Editing a minibinder against a DUF1330 protein

The target is a DUF1330 domain-containing protein from Alphaproteobacteria.

Target sequence: MKAIVFFLAFLVAAKLGYQEYLFRIAAQDAMIAAYRDRAAQACQKDSRGVLLGISPLSWSNPASIRLQIGKGGVDVYFWQVDDERWAARYRNPYLLLSAGQRNGSVHCEYDIVNAQASITRM

Its site includes a helical surface with charged E20 and R24, aromatic F23 and Y35, and small A26, A27 and A30. Nearby lie strand residues I69 and P93 and loops bearing F78, W79, R91, N92, I112 and V113.

The binder has 64 residues and meets the target with two helices and their connecting loop.

Starting sequence: QKILIKIIIIILKESIEYYKIILKAAKKYPSDDGPPNEKIEKLIIYAEEQIKFKKKLIIIIILN

Predicted structure:
């Protein structure tokens, strides 16, 4: 009797986890599709790209584009939910555009909420 | 047992925060220039329901 209950609970948890995974994939794809053009335009307007020798067209056809949630380098683990800095892991969504391998590690971070681009090397 | 409950609450809280960020991005998207984005609208509906559901689960777990 209890073994059957645990098995059913495991199946429900697995189903919920799978649904969570599918949603995160769909959300990333939808956000990229929705904001790709705005991110490219914002990155093209940033003069730092031209100063670094990056063609503005590189942002319209980036080597890669990903959705990034929150700011990297927050020194708080995901299980430390009581720490006041924990929410910093989930502040703002960004689109991260890569100009490609030939352009070094130049990236454009497009802040979706503030509609602002930031171009950095590395 | 208490460790398992804590892990479940952490997972639920992390999921809620992820959905809140997706809502922030989705609601920022203007829908007034051309056809509405059906994918964005579906994401908003699903995320709002998931946040509501998961908050309810946390309350039930705490009460038990």
């Amino acid at each position: 009797m209890k073994a059957i209950v645990f098995f059913l609970a495991f199946l429900v948890a697995a189903k919920l986890g799978y649904q969570e995974y599918l949603f995160r994939i769909a959300a990333q794809d939808a956000m990229i599709a929705a904001y790709r053009d705005r991110a490219a335009q914002a990155c093209q307007k940033d003069s730092r790209g031209v100063l670094l020798g990056i063609s503005p067209l590189s942002w319209s056809n980036p080597a890669s584009i990903r959705l990034q949630i929150g700011k990297g380098g927050v020194d708080v683990y995901f299980w430390q939910v009581d720490d006041e800095r924990w929410a910093a892991r989930y502040r703002n969504p960004y689109l991260l555009l890569s100009a490609g391998q030939r352009n070094g590690s130049v990236h454009c971070e497009y802040d979706i909420v503030n509609a602002q681009a930031s171009i950095t090397r590395m | 047992q208490k460790i398992l409950i804590k892990i479940i609450i952490i997972i639920l809280k992390e999921s809620i925060e992820y959905y809140k960020i997706i809502l922030k991005a989705a609601k920022k998207y203007p829908s007034d220039d051309g056809p509405p984005n059906e994918k964005i609208e579906k994401l908003i509906i699903y995320a709002e329901e998931q946040i509501k559901f998961k908050k309810k689960l946390i309350i039930i777990i705490i009460l038990n």

Each design edits the binder and is compared with the parent, the best design so far. All structures and binding effects here, however believable, are computed rather than measured.

If E14Y/I22V were made, would binding suffer?

Result: Yes, binding is predicted to suffer. In helix 1, binder E14 forms a salt bridge with target R24 and a hydrogen bond with target Y90. Tyrosine hydrogen-bonds to R24 but gives up the charge pairing and Y90, while binder V22 still touches target A27. The lost charge is a plausible cause, though neither edit is tested alone.

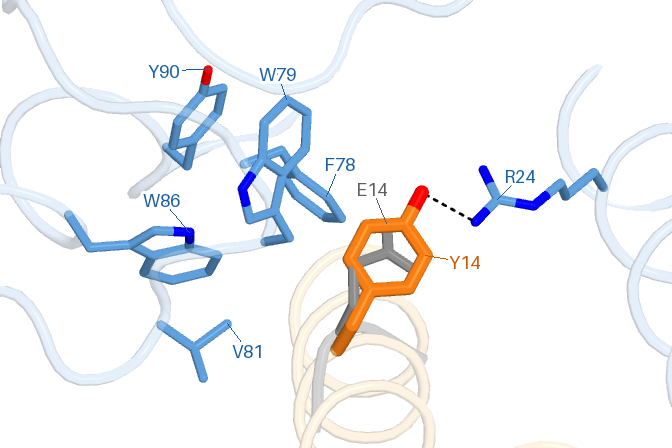
E14Y is shown near target R24, F78 and Y90, with the old side chain gray, the new one orange and target residues blue. Dashes in these pictures mark polar contacts in a single prediction; only those that persist from model to model count as bonds in the text.

Would I10M hurt how this binder sticks to the target?

Result: No, the prediction is no real effect, and the parent stays. The helix 1 isoleucine rests against target W79 and V81. Methionine keeps only W79, suggesting that its contact with V81 is dispensable.

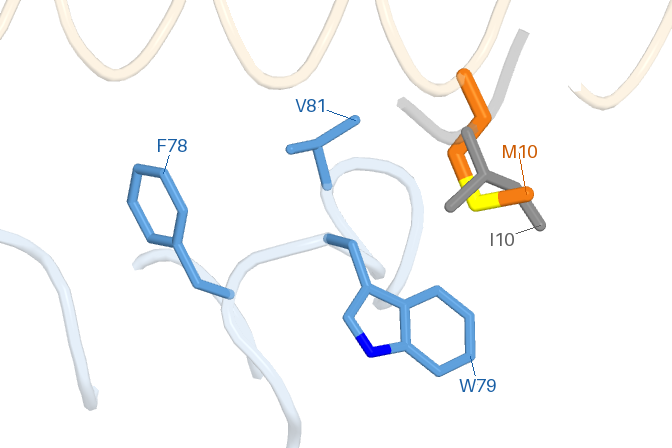
I10M is shown with target F78, W79 and V81.

If Y18Q/K54R were adopted, would it be worth keeping?

Result: No, predicted binding declines. Binder Y18, in helix 1, lies against target F23, R24 and I69, whereas glutamine offers only a hydrogen bond to R24. In helix 2, K54R trades a salt bridge with target E20 for contact with target L16. Either loss could matter.

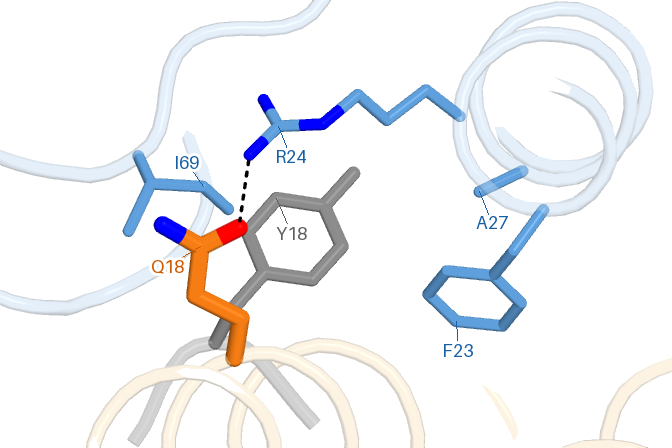
Y18Q is shown with target F23, R24 and I69.

If I10A/Y19A were made, would binding suffer?

Result: No, predicted binding actually improves, and this becomes the parent. Both edits trim helix 1. Binder A10 has no steady target contact, and A19 still touches target F23 but loses tyrosine's hydrogen bond to target E20. Binder A47 now reaches F23 too. Less bulk may let the helices settle closer, but neither edit can take sole credit.

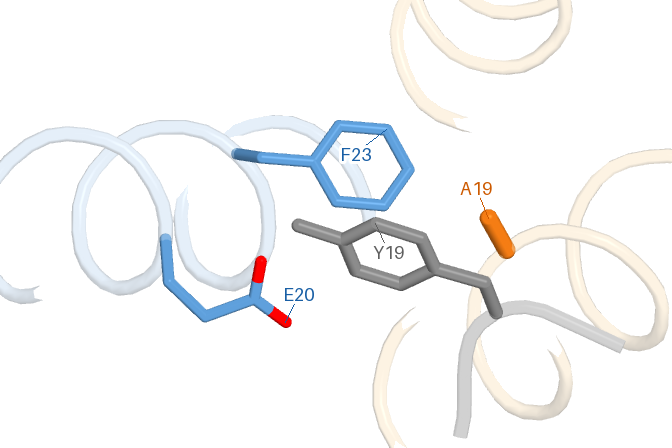
Y19A is shown with target E20 and F23.

Would I21S hurt the binder's hold?

Result: No, it is predicted to help, and it joins I10A/Y19A in the parent. The helix 1 isoleucine touches target I69, R91 and P93. Serine keeps I69 and P93 and hydrogen-bonds to the backbone of target N92. A small hydroxyl-bearing side chain seems to suit this spot, where the target's loop offers a polar backbone partner.

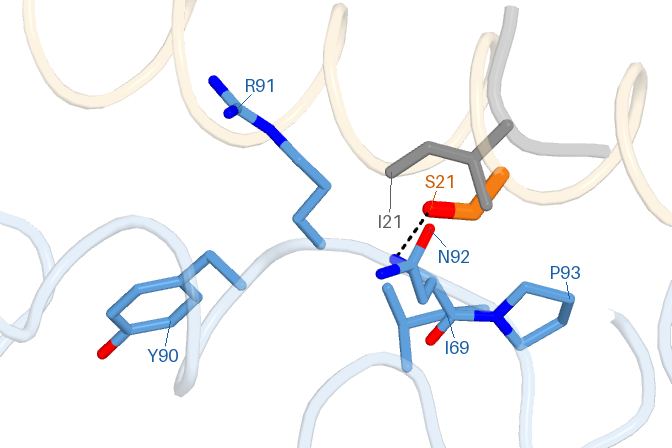
I21S is shown with target I69, N92 and P93.

Would Q50R be worth keeping?

Result: No, modelled binding declines. Binder Q50, in helix 2, has no steady partner, while arginine reaches target F23 and forms a salt bridge with target E20. These gains do not explain the decline, though binder S21 loses target P93 and binder L43 loses target A26.

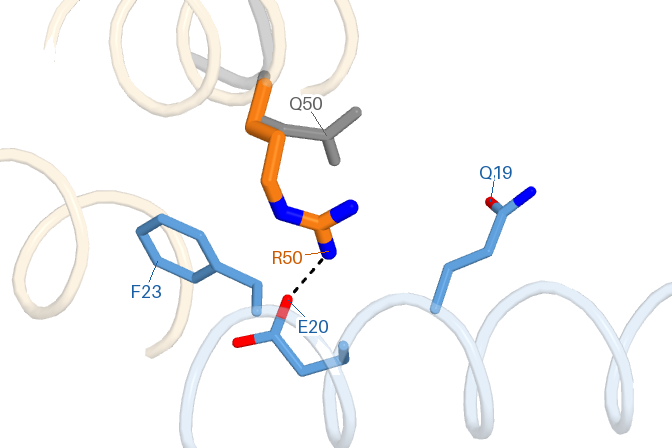
Q50R is shown with target Q19, E20 and F23.

If I7L were made, would binding suffer?

Result: No, it is expected to hold steady, and the parent stays. Isoleucine and leucine, alike in size and greasiness, both meet target F78 from helix 1.

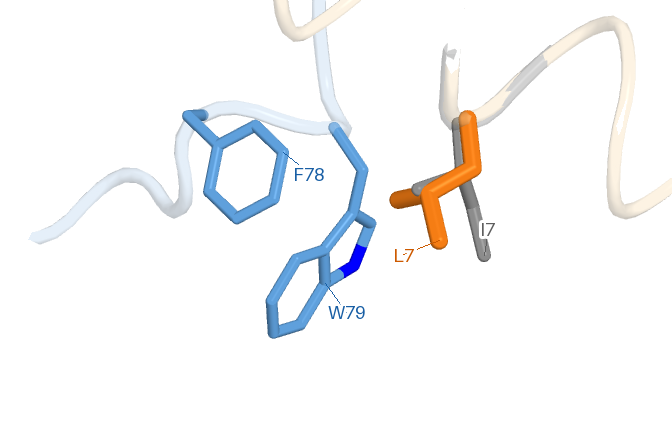
I7L is shown with target F78 and W79.

Would I7F hurt how the binder sticks?

Result: No, no real effect is predicted, so I7 remains. The ring keeps target F78 and adds target W79, and binder D32 gains a salt bridge with target R38. Extra contacts need not make a better design.

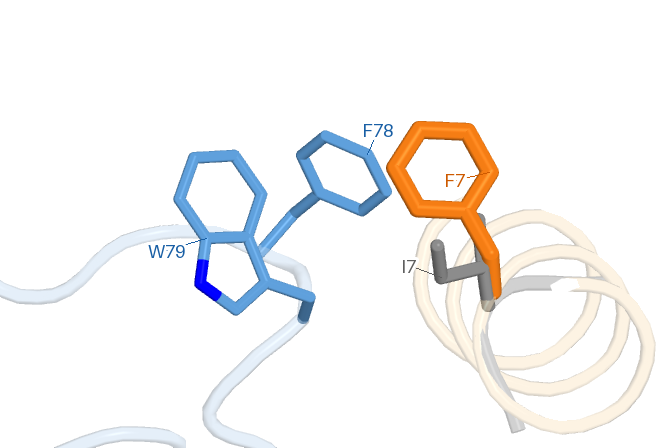
I7F is shown with target F78 and W79.

If I7F/A25G were adopted, would it be worth keeping?

Result: No, predicted binding falls. Binder A25, in helix 1, nestles against target M31, P93 and I112. Glycine keeps the backbone hydrogen bond to target Y35 but loses that packing. Since I7F alone is neutral, A25G is the likely cause, through the missing methyl group or a floppier helix.

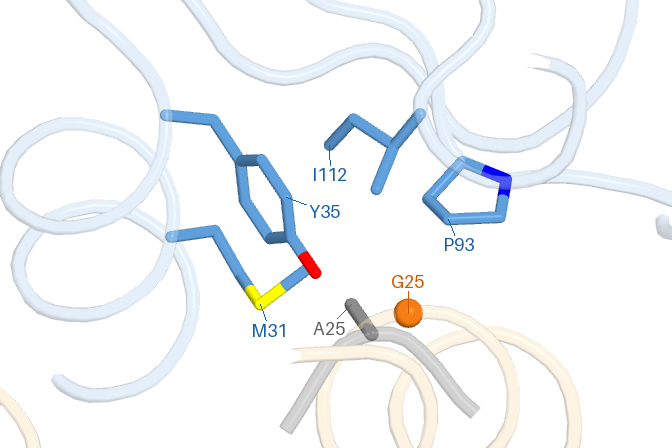
A25G is shown with target M31, Y35, P93 and I112.

If A25G/K39R were made, would binding suffer?

Result: Yes, it is predicted to weaken. Glycine again gives up alanine's packing, and binder S21 loses its hydrogen bond to target N92. In helix 2, binder R39 gains a contact with target A30, apparently too little to compensate.

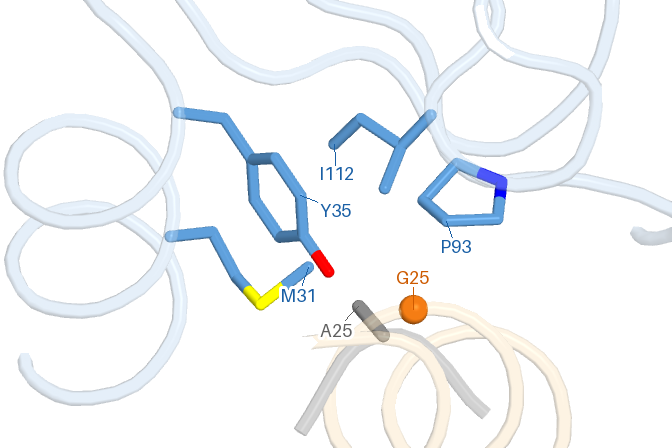
A25G is shown among target M31, Y35, P93 and I112.

Would Y46M/Q50R hurt the binder's hold?

Result: No, computed binding is about the same, and the parent stays. In helix 2, methionine takes over tyrosine's contact with target F23, and binder R50 again pairs with target E20. Because Q50R alone does worse, Y46M may offset its cost, perhaps by leaving arginine more room.

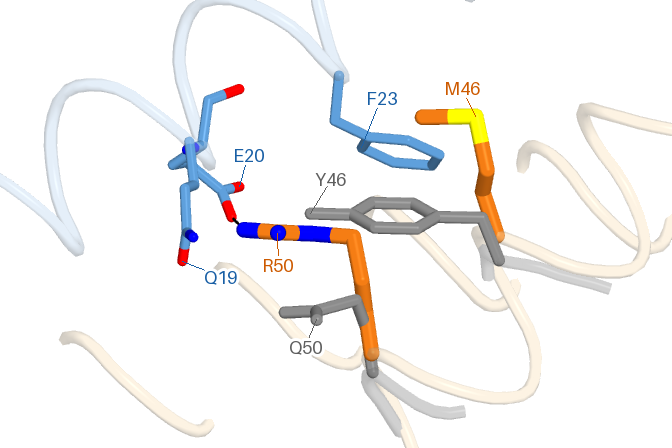
Y46M and Q50R are shown with target Q19, E20 and F23.

Would L43W/A47L be worth keeping?

Result: No, predicted binding declines sharply. Binder L43, in helix 2, fits against target F23, A26 and A27. Tryptophan exchanges F23 for target A30, while binder L47 touches F23 as alanine does. Both edits add bulk, which may hold the binder away from the target's helix.

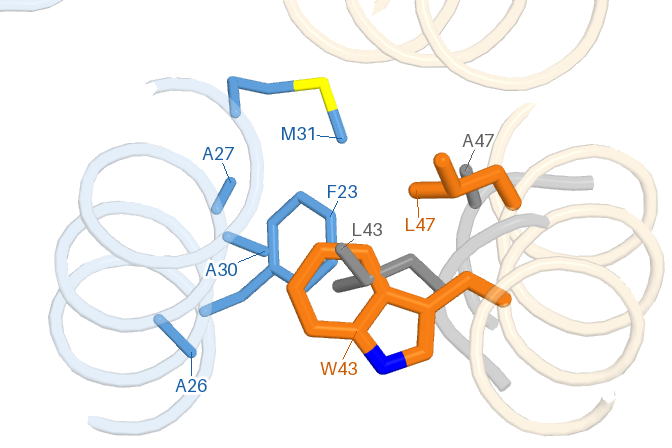
L43W and A47L are shown with target F23, A26, A27 and A30.

If L43F were made, would binding suffer?

Result: Yes, it is predicted to suffer greatly. Phenylalanine keeps leucine's partners and adds target A30, yet binder A10 and I11 lose their contacts with the target's F78 and W79 loop. A ring against these alanines may tilt the whole binder, which would also fit the tryptophan result.

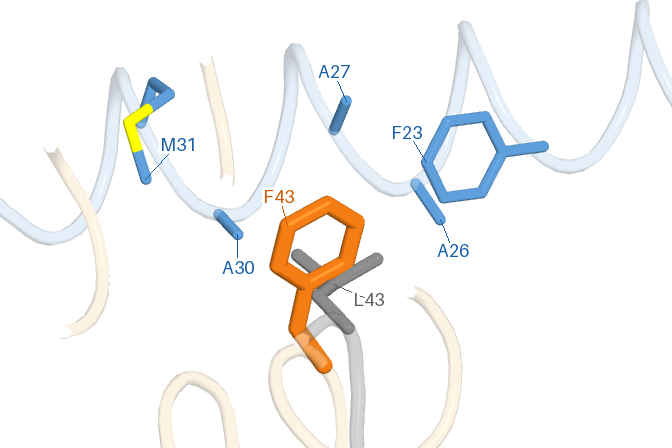
L43F is shown with target F23, A26, A27 and A30.

Would I11P/P30I hurt how the binder sticks?

Result: Yes, it is predicted to hurt. Binder I11 touches target F78, binder P30 touches target R38, and neither replacement holds a steady contact. Proline may also distort helix 1, while removing it from the loop may loosen that stretch. The effects cannot be separated here.

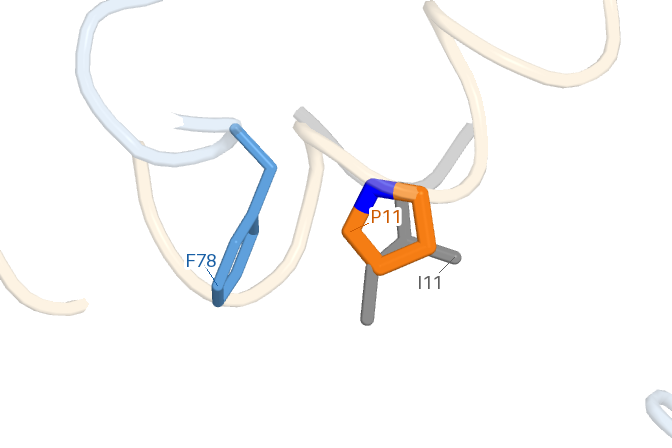
I11P is shown with target F78.

If K28I/N64Q were adopted, would it be worth keeping?

Result: Not especially; predicted binding barely changes. Binder K28, ending helix 1, lies along target I112 and V113, and isoleucine retains only V113. The binder's last residue has no steady target contact in either form.

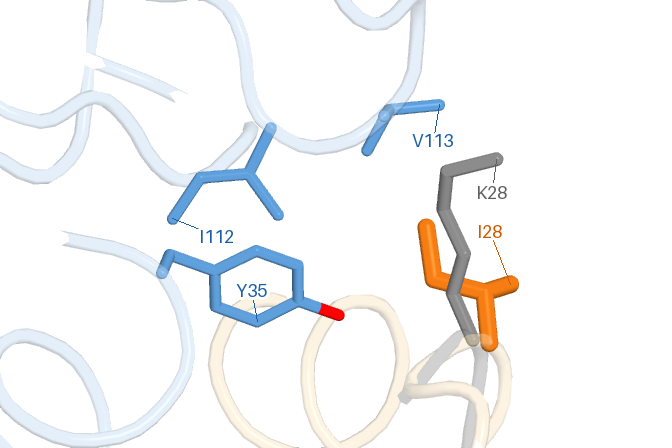
K28I is shown with target Y35, I112 and V113.

If K39R were made, would binding suffer?

Result: No, it is expected to hold steady, so K39 remains. Arginine reaches target D29 and A30, where lysine has no lasting contact. Its neutrality points to glycine as the trouble in A25G/K39R.

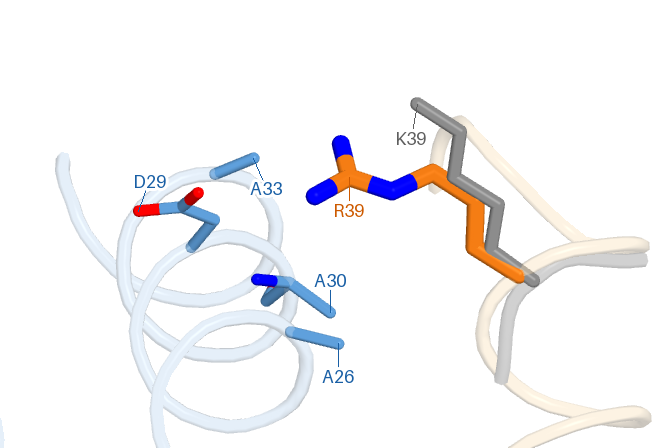
K39R is shown with target D29 and A30.

Would K28Q/Y46Q hurt the binder's hold?

Result: No, little effect is predicted, and the parent stays. Binder Q28 keeps target V113 and swaps packing against target I112 for a hydrogen bond to its backbone. Binder Q46 still meets target F23, so a ring seems unnecessary at that position.

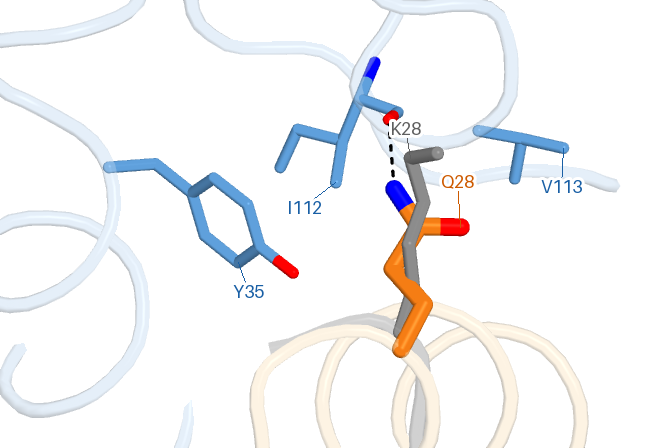
K28Q is shown with target Y35, I112 and V113.

Would Y18D/Y46F be worth keeping?

Result: No, modelled binding drops steeply. Binder D18 forms salt bridges with target R24 and R91 but loses target F23, and binder A10 and I11 let go of the target's aromatic loop. Binder F46 keeps F23 and adds target L22. Since position 46 tolerates other changes, losing the Y18 ring is the likelier cause, though it is not isolated.

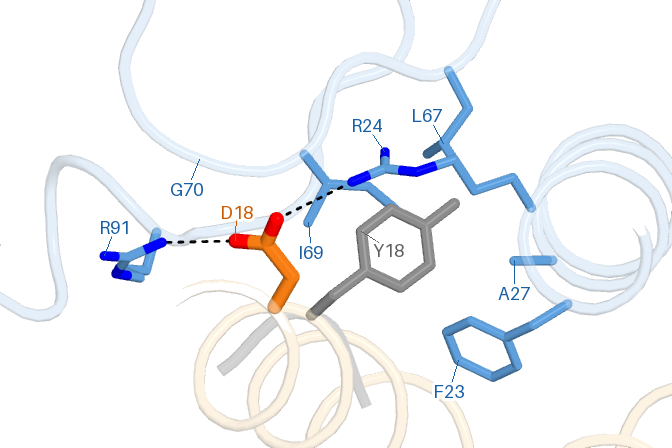
Y18D is shown with target F23, R24, I69 and R91.

If E14D were made, would binding suffer?

Result: Yes, predicted binding suffers, so E14 remains. Aspartate keeps the salt bridge with target R24 and adds a hydrogen bond to target Y90. However, binder E17 loses its salt bridge with target R91, and binder S21 shifts its hydrogen bond from target N92 to Y90. The shorter acid may pull helix 1 out of position.

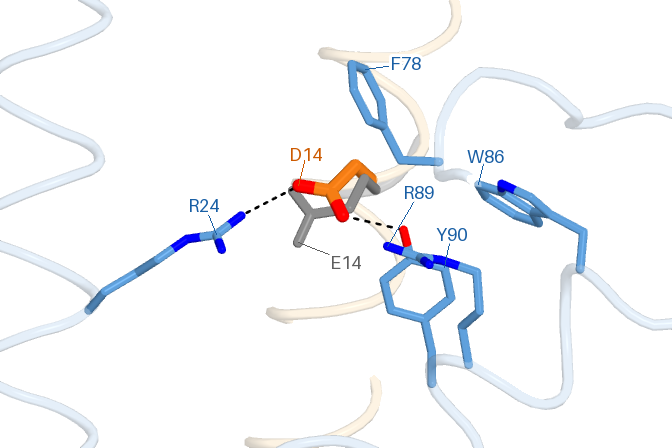
E14D is shown with target R24 and Y90.

The best design overall carries I10A/Y19A/I21S. It is predicted to bind far better than the start, and its interface is modelled with confidence.

Final sequence: QKILIKIIIAILKESIEYAKSILKAAKKYPSDDGPPNEKIEKLIIYAEEQIKFKKKLIIIIILN

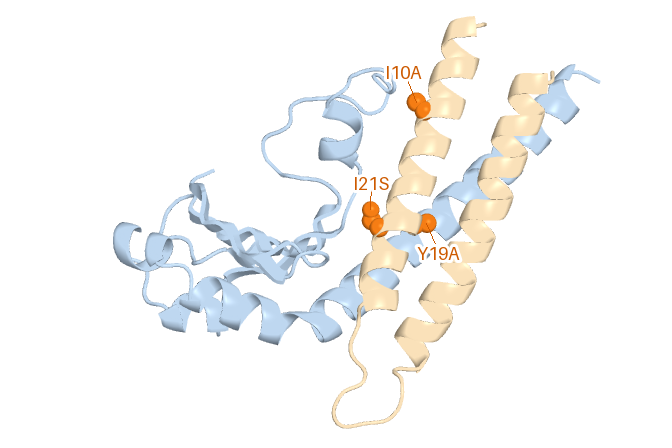
The final complex is shown with the target pale blue, the binder pale orange and the side chains that differ from the start as orange spheres.

The predictions favor a binder whose first helix carries much of the interface: glutamate at 14 reaching target R24, tyrosine at 18 across target F23, R24 and I69, serine at 21 bonding to the backbone of target N92, and alanine at 25 against target M31, P93 and I112. Alanines at binder positions 10 and 19 are favored as a pair. On helix 2, leucine at 43 suits target F23, A26 and A27, while binder positions 7, 28, 39 and 46 appear tolerant.

The predictions disfavor aromatic bulk at binder position 43, glycine at 25, a shorter acid at 14 and Q50R on its own. With less certainty, because the edits come in pairs, they also argue against losing the ring at 18 or putting proline into helix 1. Throughout, side chains that fit the available space seem to count for more than added contacts or salt bridges.